# Shaping a nanobody against a Lentisphaera sigma factor

The target is a probable extracytoplasmic function alternative sigma factor from Lentisphaera, or possibly one domain of it.

Target sequence: MKPEEIIANFSKEHRRLWAMAYSICHDYHLCDDILQEVSITLIKKADDFDSERAFLPWAIGITRIQALRASQKKKLDKLDLSEDSLDIIEKQICENYQDEVLESRLQSLKSCLGKISGENYQILKMKYIKGESARQIAQSIGRSETATHSLLQRLRLSLQKCIISKAINS

Starting nanobody, numbered sequentially like the target: EVQLVESGGGQVETGGSLRLSCQASGSVSRITFMAWFRQRPGKEREFVATILMRSGITTYGSSVKGRFTISRDNAKSTVYLQMNSLKPEDTAVYYCYAPYGFDESWGQGTQVTVSS

Modelled complex:
């Protein structure tokens, strides 16, 4: 596959790739980093791609591997997902629905992100957009560092459960 | 969210040059890459060039490689497309594109016209 075809397909599928990474890592910044690495890997492996294969299952497989590796290396707050649960998530992401159905599933992911309350959204924004440490966030919200870590973990798990629930029920 | 504004389009004779600009605003640190696409009359939108925002790796469409150069100015959150040795088949609306997280943005497009 030519590098230009890789970029075109990545542009079409990046939401699905990001959703796969997020379901493993639960960390917006890490997922953005993973997609950077995935895009590089796809370009480097373009000659290895069998033109008779679909792009999305190949790219999702690379994304899954990269996200698992990144999650283990960072020892981040992660949900212990079984391989069976990951397979269900991957199947739902890769399912070849009509464009309308596909947009509905991707909109469900965005809806889950939007259900976070204003306070909790600001806390996640401090962590993942502004890059503040748990200590800095704790000072901002008037809580201990330990309580702040626990709150961040609970927010990530809640989002992941929402995404998994909507992927299964759709 | 990310907003993209293109500029620099216009009319030029065959063999001429133009430089397109795309300025990003908003959540620019989340952008995976910035890219240029173009839509020629009656054709589907096609890839032109991309730059990965963190690594700086560039990739070009085969029809423009060696003639077009993509670059970035991180201080201005801007990417550029230097188009040299322009041909009539380069006539198109050029679009800036940026995926970021679960979202993406397209610019409004800028017209490039290359006359014979």
């Amino acid at each position: 596959m030519k590098p230009e075809e890789i970029i075109a397909n990545f542009s079409k599928e990046h939401r699905r790739l990001w959703a796969m990474a997020y379901s493993i890592c639960h960390d917006y910044h890490l997922c953005d980093d993973i997609l950077q690495e995935v895009s590089i890997t796809l370009i480097k492996k373009a000659d290895d791609f069998d033109s008779e294969r679909a792009f999305l299952p190949w790219a999702i497989g690379i994304t899954r591997i990269q996200a698992l590796r990144a999650s283990q290396k960072k020892k981040l707050d992660k949900l212990d997902l079984s391989e069976d649960s990951l397979d269900i998530i991957e199947k739902q992401i890769c399912e070849n629905y009509q464009d309308e159905v596909l947009e509905s599933r991707l909109q469900s992911l965005k809806s889950c992100l939007g259900k976070i309350s204003g306070e909790n959204y600001q806390i996640l924004k401090m962590k993942y957009i502004k890059g503040e440490s748990a200590r800095q966030i704790a000072q901002s919200i008037g809580r201990s560092e330990t309580a702040t870590h626990s709150l961040l973990q609970r927010l990530r798990l809640s989002l992941q459960k929402c995404i998994i629930s909507k992927a299964i029920n759709s | 969210e990310v907003q993209l504004v293109e500029s620099g389009g216009g009319q030029v004779e065959t063999g001429g040059s133009l430089r397109l600009s795309c300025q990003a605003s908003g959540s620019v640190s989340r952008i995976t890459f910035m890219a240029w696409f173009r839509q020629r009359p009656g054709k589907e939108r096609e890839f032109v060039a991309t730059i990965l925002m963190r690594s700086g790796i560039t990739t070009y469409g085969s029809s423009v490689k060696g003639r077009f150069t993509i670059s970035r100015d991180n201080a201005k959150s801007t990417v550029y497309l230097q188009m040299n040795s322009l041909k009539p088949e380069d006539t198109a609306v050029y679009y800036c594109y940026a995926p970021y997280g679960f979202d993406e943005s397209w610019g409004q497009g800028t017209q490039v016209t290359v006359s014979s």

All structures and binding effects here are computed predictions, not measurements.

## The CDR1 and CDR3 loops

What does R30Q do in the binder's CDR1? The mutant ranks far worse than the starting design, our first template. R30 forms a salt bridge with the target's D32, and with glutamine there the model cannot place the binder reliably. Glutamine can donate hydrogen bonds but is neutral, so the lost charge is a likely cause.

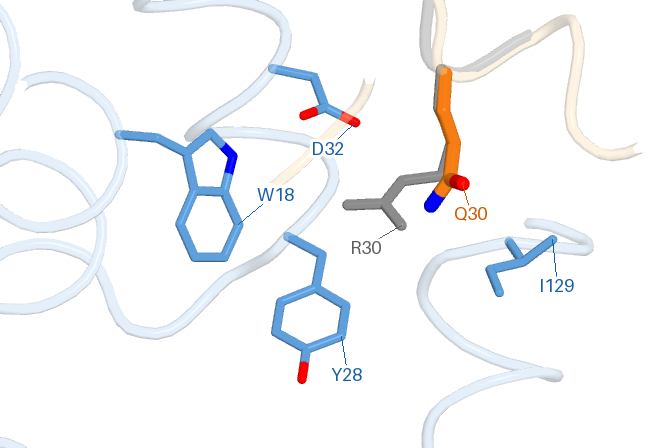
R30Q overlaid on the template's pose, with the old side chain in gray, the new one in orange and the target's W18, Y28 and D32 in blue. These views use one predicted model apiece and draw its polar contacts as dashes; the text goes by what most predictions agree on, which may be fewer bonds.

What about R30W at the same position? It is predicted to be very harmful, and the binding mode is again uncertain. Tryptophan offers a broad surface for packing, but that apparently cannot replace a positive charge beside the target's D32.

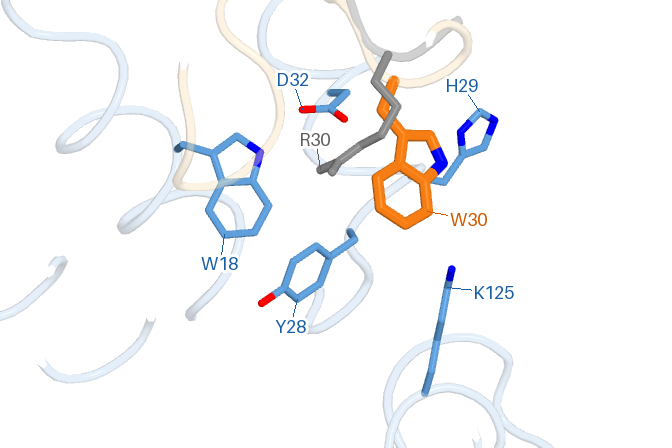
R30W near the target's W18, Y28, H29 and D32.

How do F102D and E104Q fare together in CDR3? They underperform in silico, with no dependable pose. In the template, F102 hydrogen-bonds to the target's R15 through the backbone and rests against R15, W18, L106, L109 and K110. E104 hydrogen-bonds to the target's H14 and forms a salt bridge with R15. The pair puts an acid on a largely hydrophobic patch and removes one from a charge pair, and either could be costly.

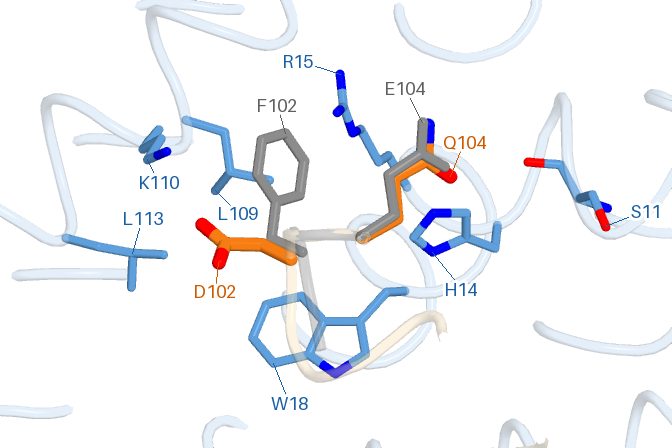
F102D and E104Q overlaid on the template's pose, near the target's H14, R15, W18 and L109.

How does the binder respond to R30S? This mutant ranks far worse and has no trustworthy placement. Serine is short and uncharged, so it cannot reproduce the salt bridge to the target's D32. An amide, an aromatic and a small side chain all fare badly here, which suggests that arginine's charge and reach matter. R30 stays.

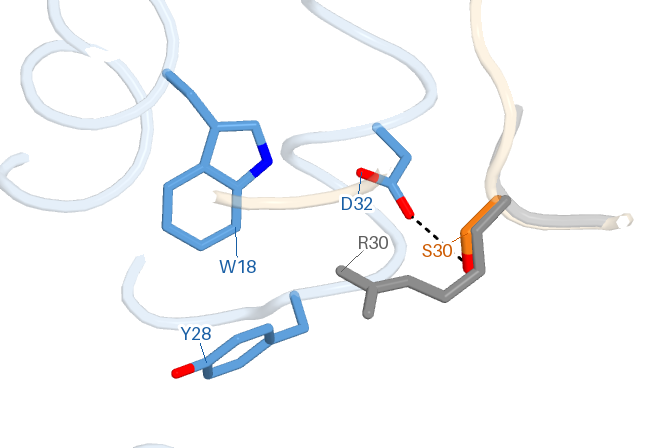
R30S near the target's W18, Y28 and D32.

## CDR3 along the target's S11 to W18 stretch

What happens when Y97F and F102Y move a hydroxyl from one CDR3 ring to another? The modelled interface improves, and this mutant becomes the template. F97 gives up tyrosine's hydrogen bond to the backbone of the target's S11 but still leans on that residue. Y102 retains the backbone bond to R15 and the packing on R15 and W18, while contact with L106, L109 and K110 drops away. These losses do not explain the gain, and neither change can be credited alone.

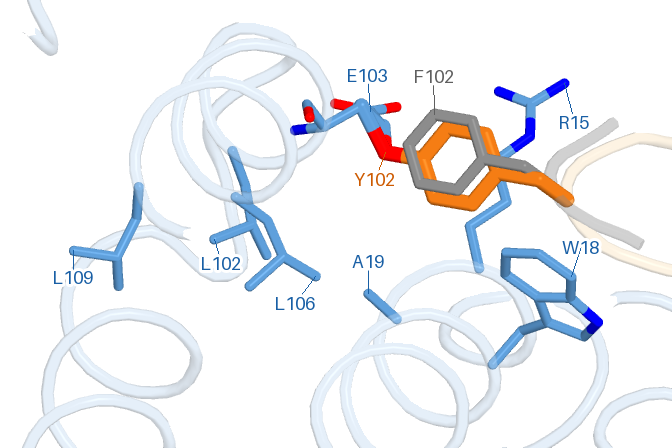
F102Y among the target's R15, W18, L102 and L106.

Where do P99V and E104D take the new template? The pair is predicted to be harmful. V99 sits against the target's H14, as proline did. E104, which in this template only packs on R15 and hydrogen-bonds to H14, gives way to an aspartate that keeps that bond, packs on H14 and forms a salt bridge with R15. The contacts look favorable, so the cost may lie elsewhere, perhaps in losing proline's restraint on the loop.

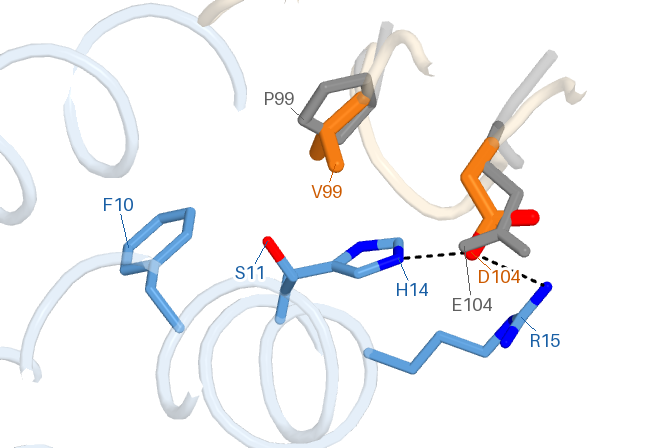
P99V and E104D beside the target's S11, H14 and R15.

And F97T with Y102R, in the same loop? The mutant underperforms badly in silico, and its position on the target is unresolved. Both rings are gone: the one against the target's S11 and the one against R15 and W18. Lost packing is one plausible reason, and repulsion between the new arginine and R15 is another.

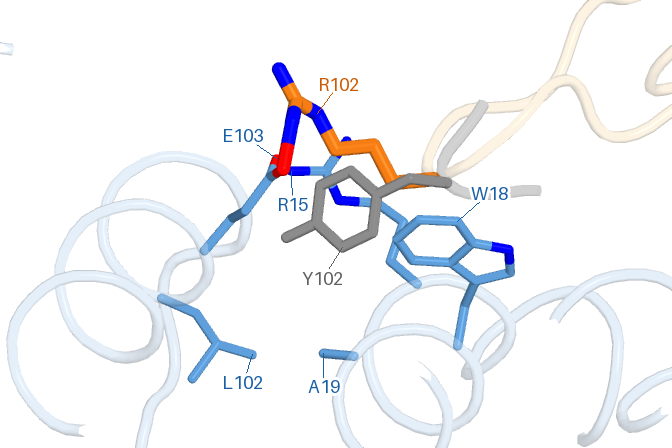
Y102R near the target's R15, W18 and L102.

## CDR2 and CDR3

What comes of pairing S55F in CDR2 with Y102M in CDR3? The modelled interface deteriorates. F55 contacts the target's I40, which serine already did. M102 lies against W18, A19, L106 and L109, but loses both the packing and the backbone bond with R15. Elsewhere the binder's T32 gains contact with L35, while its F33 leaves I7 and its I31 and R54 lose hydrogen bonds to Q36. The new hydrophobic contacts seem not to repay these scattered losses.

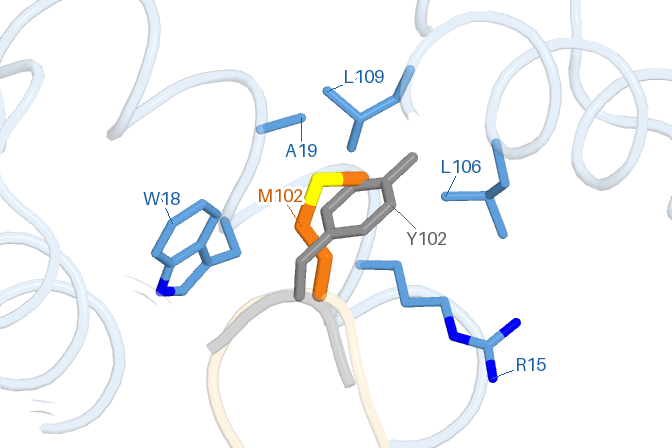
Y102M, with the old binder overlaid on the new pose, near the target's R15, W18, A19, L106 and L109.

How do R54Y in CDR2 and E104R in CDR3 compare with the template? They rank far worse, and no convincing complex emerges. The binder's R54 makes salt bridges with the target's D33 and E37 and a hydrogen bond to Q36, and tyrosine cannot supply that charge. Meanwhile, R104 would bring a positive charge toward the target's R15. Both changes plausibly work against the local electrostatics.

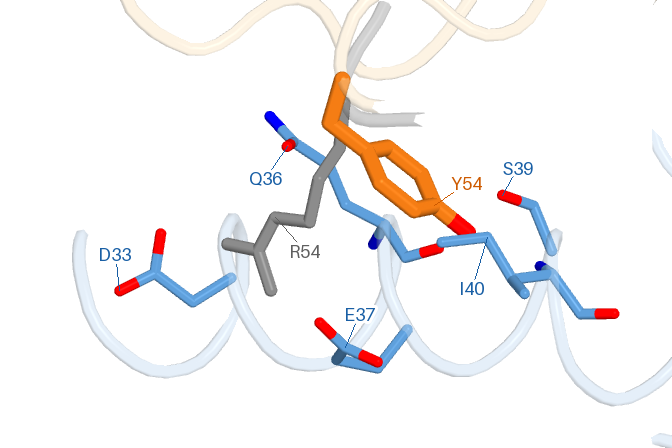
R54Y overlaid on the template's pose, near the target's D33, Q36 and E37.

What does E104D do by itself? It is predicted to be strongly harmful, leaving the pose in doubt. Aspartate keeps the charge but is one carbon shorter, so glutamate's reach toward the target's H14 and R15 may matter. Yet D104 did contact both when paired with P99V, so reach is at best a partial explanation. This result also cautions against blaming that earlier loss on valine.

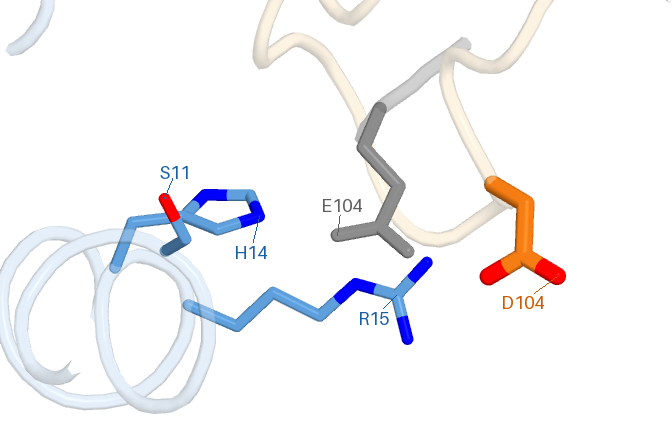
E104D overlaid on the template's pose, beside the target's S11, H14 and R15.

What is the effect of S55Y in CDR2? The mutant underperforms in silico. Tyrosine keeps the contact with the target's I40 and adds a hydrogen bond to E37, and the binder's R30 picks up Y28. However, the binder's L52 loses touch with S39, and its framework S62 loses a backbone hydrogen bond to E4. A ring at 55 may nudge the binder out of place, which would also fit the mutant carrying S55F.

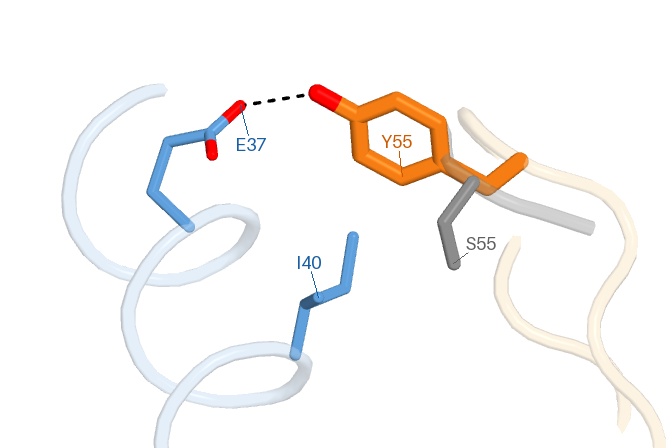
S55Y beside the target's E37 and I40.

How does CDR3 take G101W together with E104W? The modelled interface deteriorates sharply, with no reliable docking. G101 only grazes the target's H14, W18 and D32, but that need not mean there is room for tryptophan, and the loop may need glycine's flexibility. The other change removes the carboxylate that hydrogen-bonds to H14, so the blame cannot be assigned.

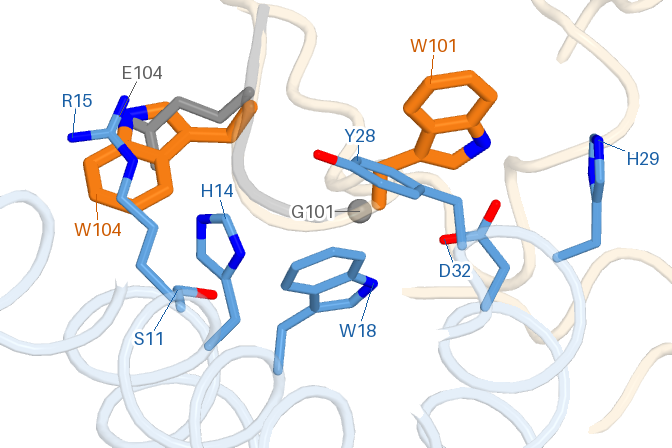
G101W and E104W overlaid on the template's pose, near the target's H14, R15, W18 and D32.

## Position 59 and the CDR3 loop

What about T59I in CDR2 with D103Y in CDR3? This mutant ranks far better and becomes the template. T59 packs against the target's P3, E4 and I7, and isoleucine keeps these while also reaching I43. Trading a hydroxyl for more hydrocarbon suits such a mostly nonpolar patch. D103 only brushed H14 and R15, and Y103 only brushes H14. The contacts point toward I59, though a contribution from Y103 cannot be excluded.

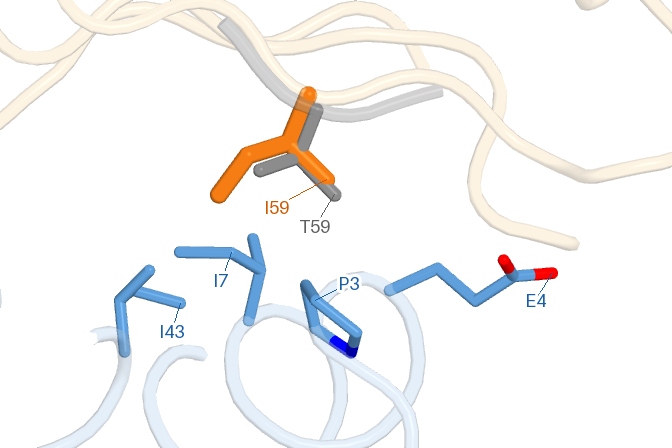
T59I against the target's P3, E4, I7 and I43.

What happens with the reversion I59T plus E104D? The combination is predicted to be harmful. Threonine holds on to the target's P3 and I7 but loses E4 and I43. D104 keeps the hydrogen bond to H14 and adds packing there and a salt bridge to R15, while the binder's R30 gains Y28 and its Y102 gains L106. The outcome fits a preference for isoleucine at 59, but E104D was damaging alone and could account for it.

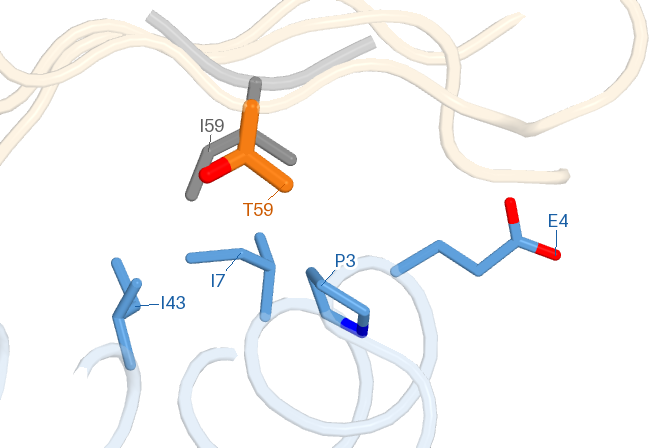
I59T near the target's P3, E4, I7 and I43.

How do G101Y and Y103T perform in CDR3? They underperform by a wide margin in silico, without a credible pose. In this template G101 makes a backbone hydrogen bond to the target's H14, while Y103 hardly meets the target. A bulky residue at 101 could disturb that close approach, although Y103 might also support the loop's shape.

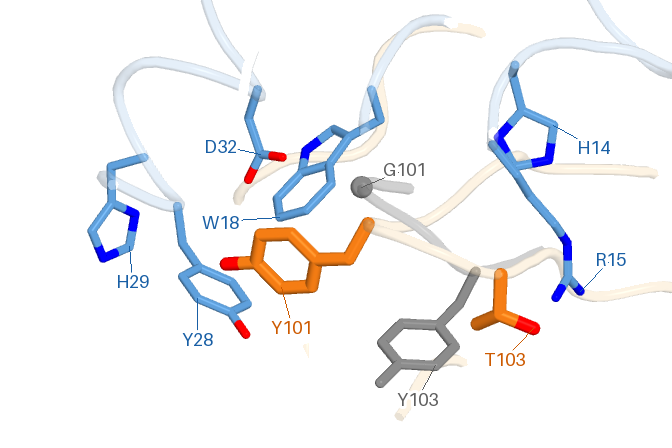
G101Y and Y103T overlaid on the template's pose, near the target's H14, R15, W18 and D32.

## Binder positions 32, 33 and 101

What does T32L do in CDR1? It outperforms the template in silico and is carried forward. Threonine packs on the target's F10 and Q36, and leucine keeps both while adding L35. As this is the only change, the gain belongs to it, probably because the longer nonpolar side chain fits better against F10 and L35.

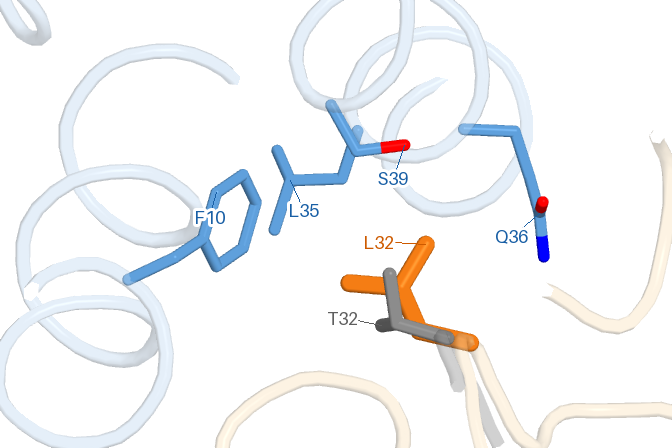
T32L against the target's F10, L35 and Q36.

And F33S in CDR1 combined with G101K in CDR3? The mutant ranks far worse, and the model finds no pose it can trust. F33 covers the target's I7, F10 and S11, a surface serine is too small to span. Lysine adds bulk and charge where glycine just skims H14, W18 and D32. Every mutant that replaces G101 fares badly, though each also carries a second change.

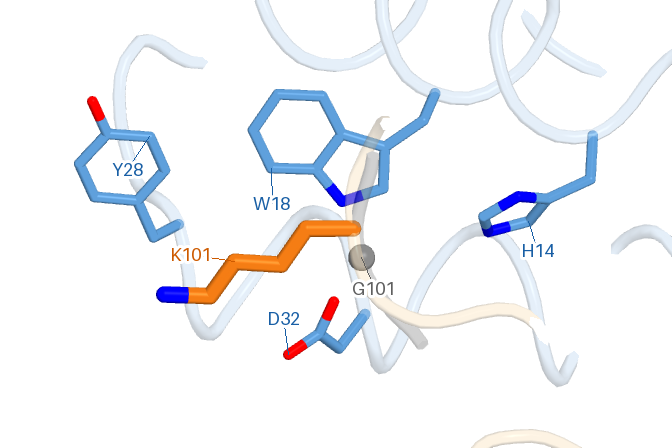
G101K near the target's H14, W18, Y28 and D32.

## What this target wants

The best design carries T32L, T59I, Y97F, F102Y and D103Y. It ranks far better than the start, and its interface is predicted with confidence.

Its sequence: EVQLVESGGGQVETGGSLRLSCQASGSVSRILFMAWFRQRPGKEREFVATILMRSGITIYGSSVKGRFTISRDNAKSTVYLQMNSLKPEDTAVYYCFAPYGYYESWGQGTQVTVSS

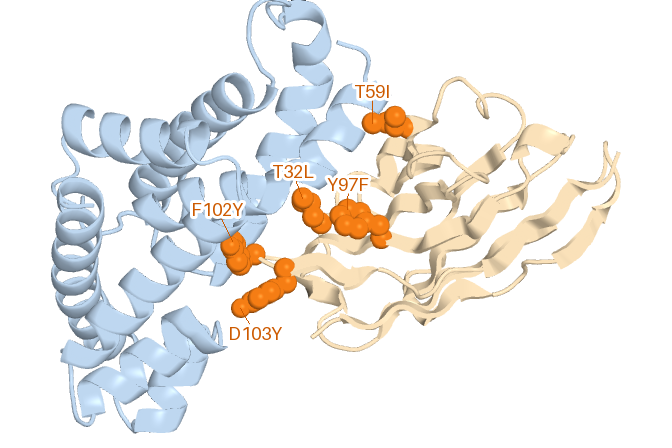
The whole complex, with the target in pale blue, the binder in pale orange and side chains that differ from the start as orange spheres.

The predictions favor nonpolar coverage of the target's helical face. The binder's L32 and F33 meet F10, its F33, F47, T50 and I59 surround I7, and its L52 and I59 reach I43. Leucine at 32 has direct support, while isoleucine at 59 shares its credit with Y103.

They also favor arginines facing the target's acids: R30 against D32 and, on less direct evidence, R54 against D33. In CDR3, they favor an aromatic ring at 97 against the target's S11, another at 102 against R15 and W18, and a full-length glutamate at 104 bonded to H14.

The clearest things to avoid in these models are removing the charge at 30, shortening E104 and putting tyrosine in place of the small S55. Replacing G101, P99 or F33, or putting a charge at 102, also looks risky, though those changes appear only in pairs. An extra hydrogen bond or salt bridge does not by itself promise better predicted binding.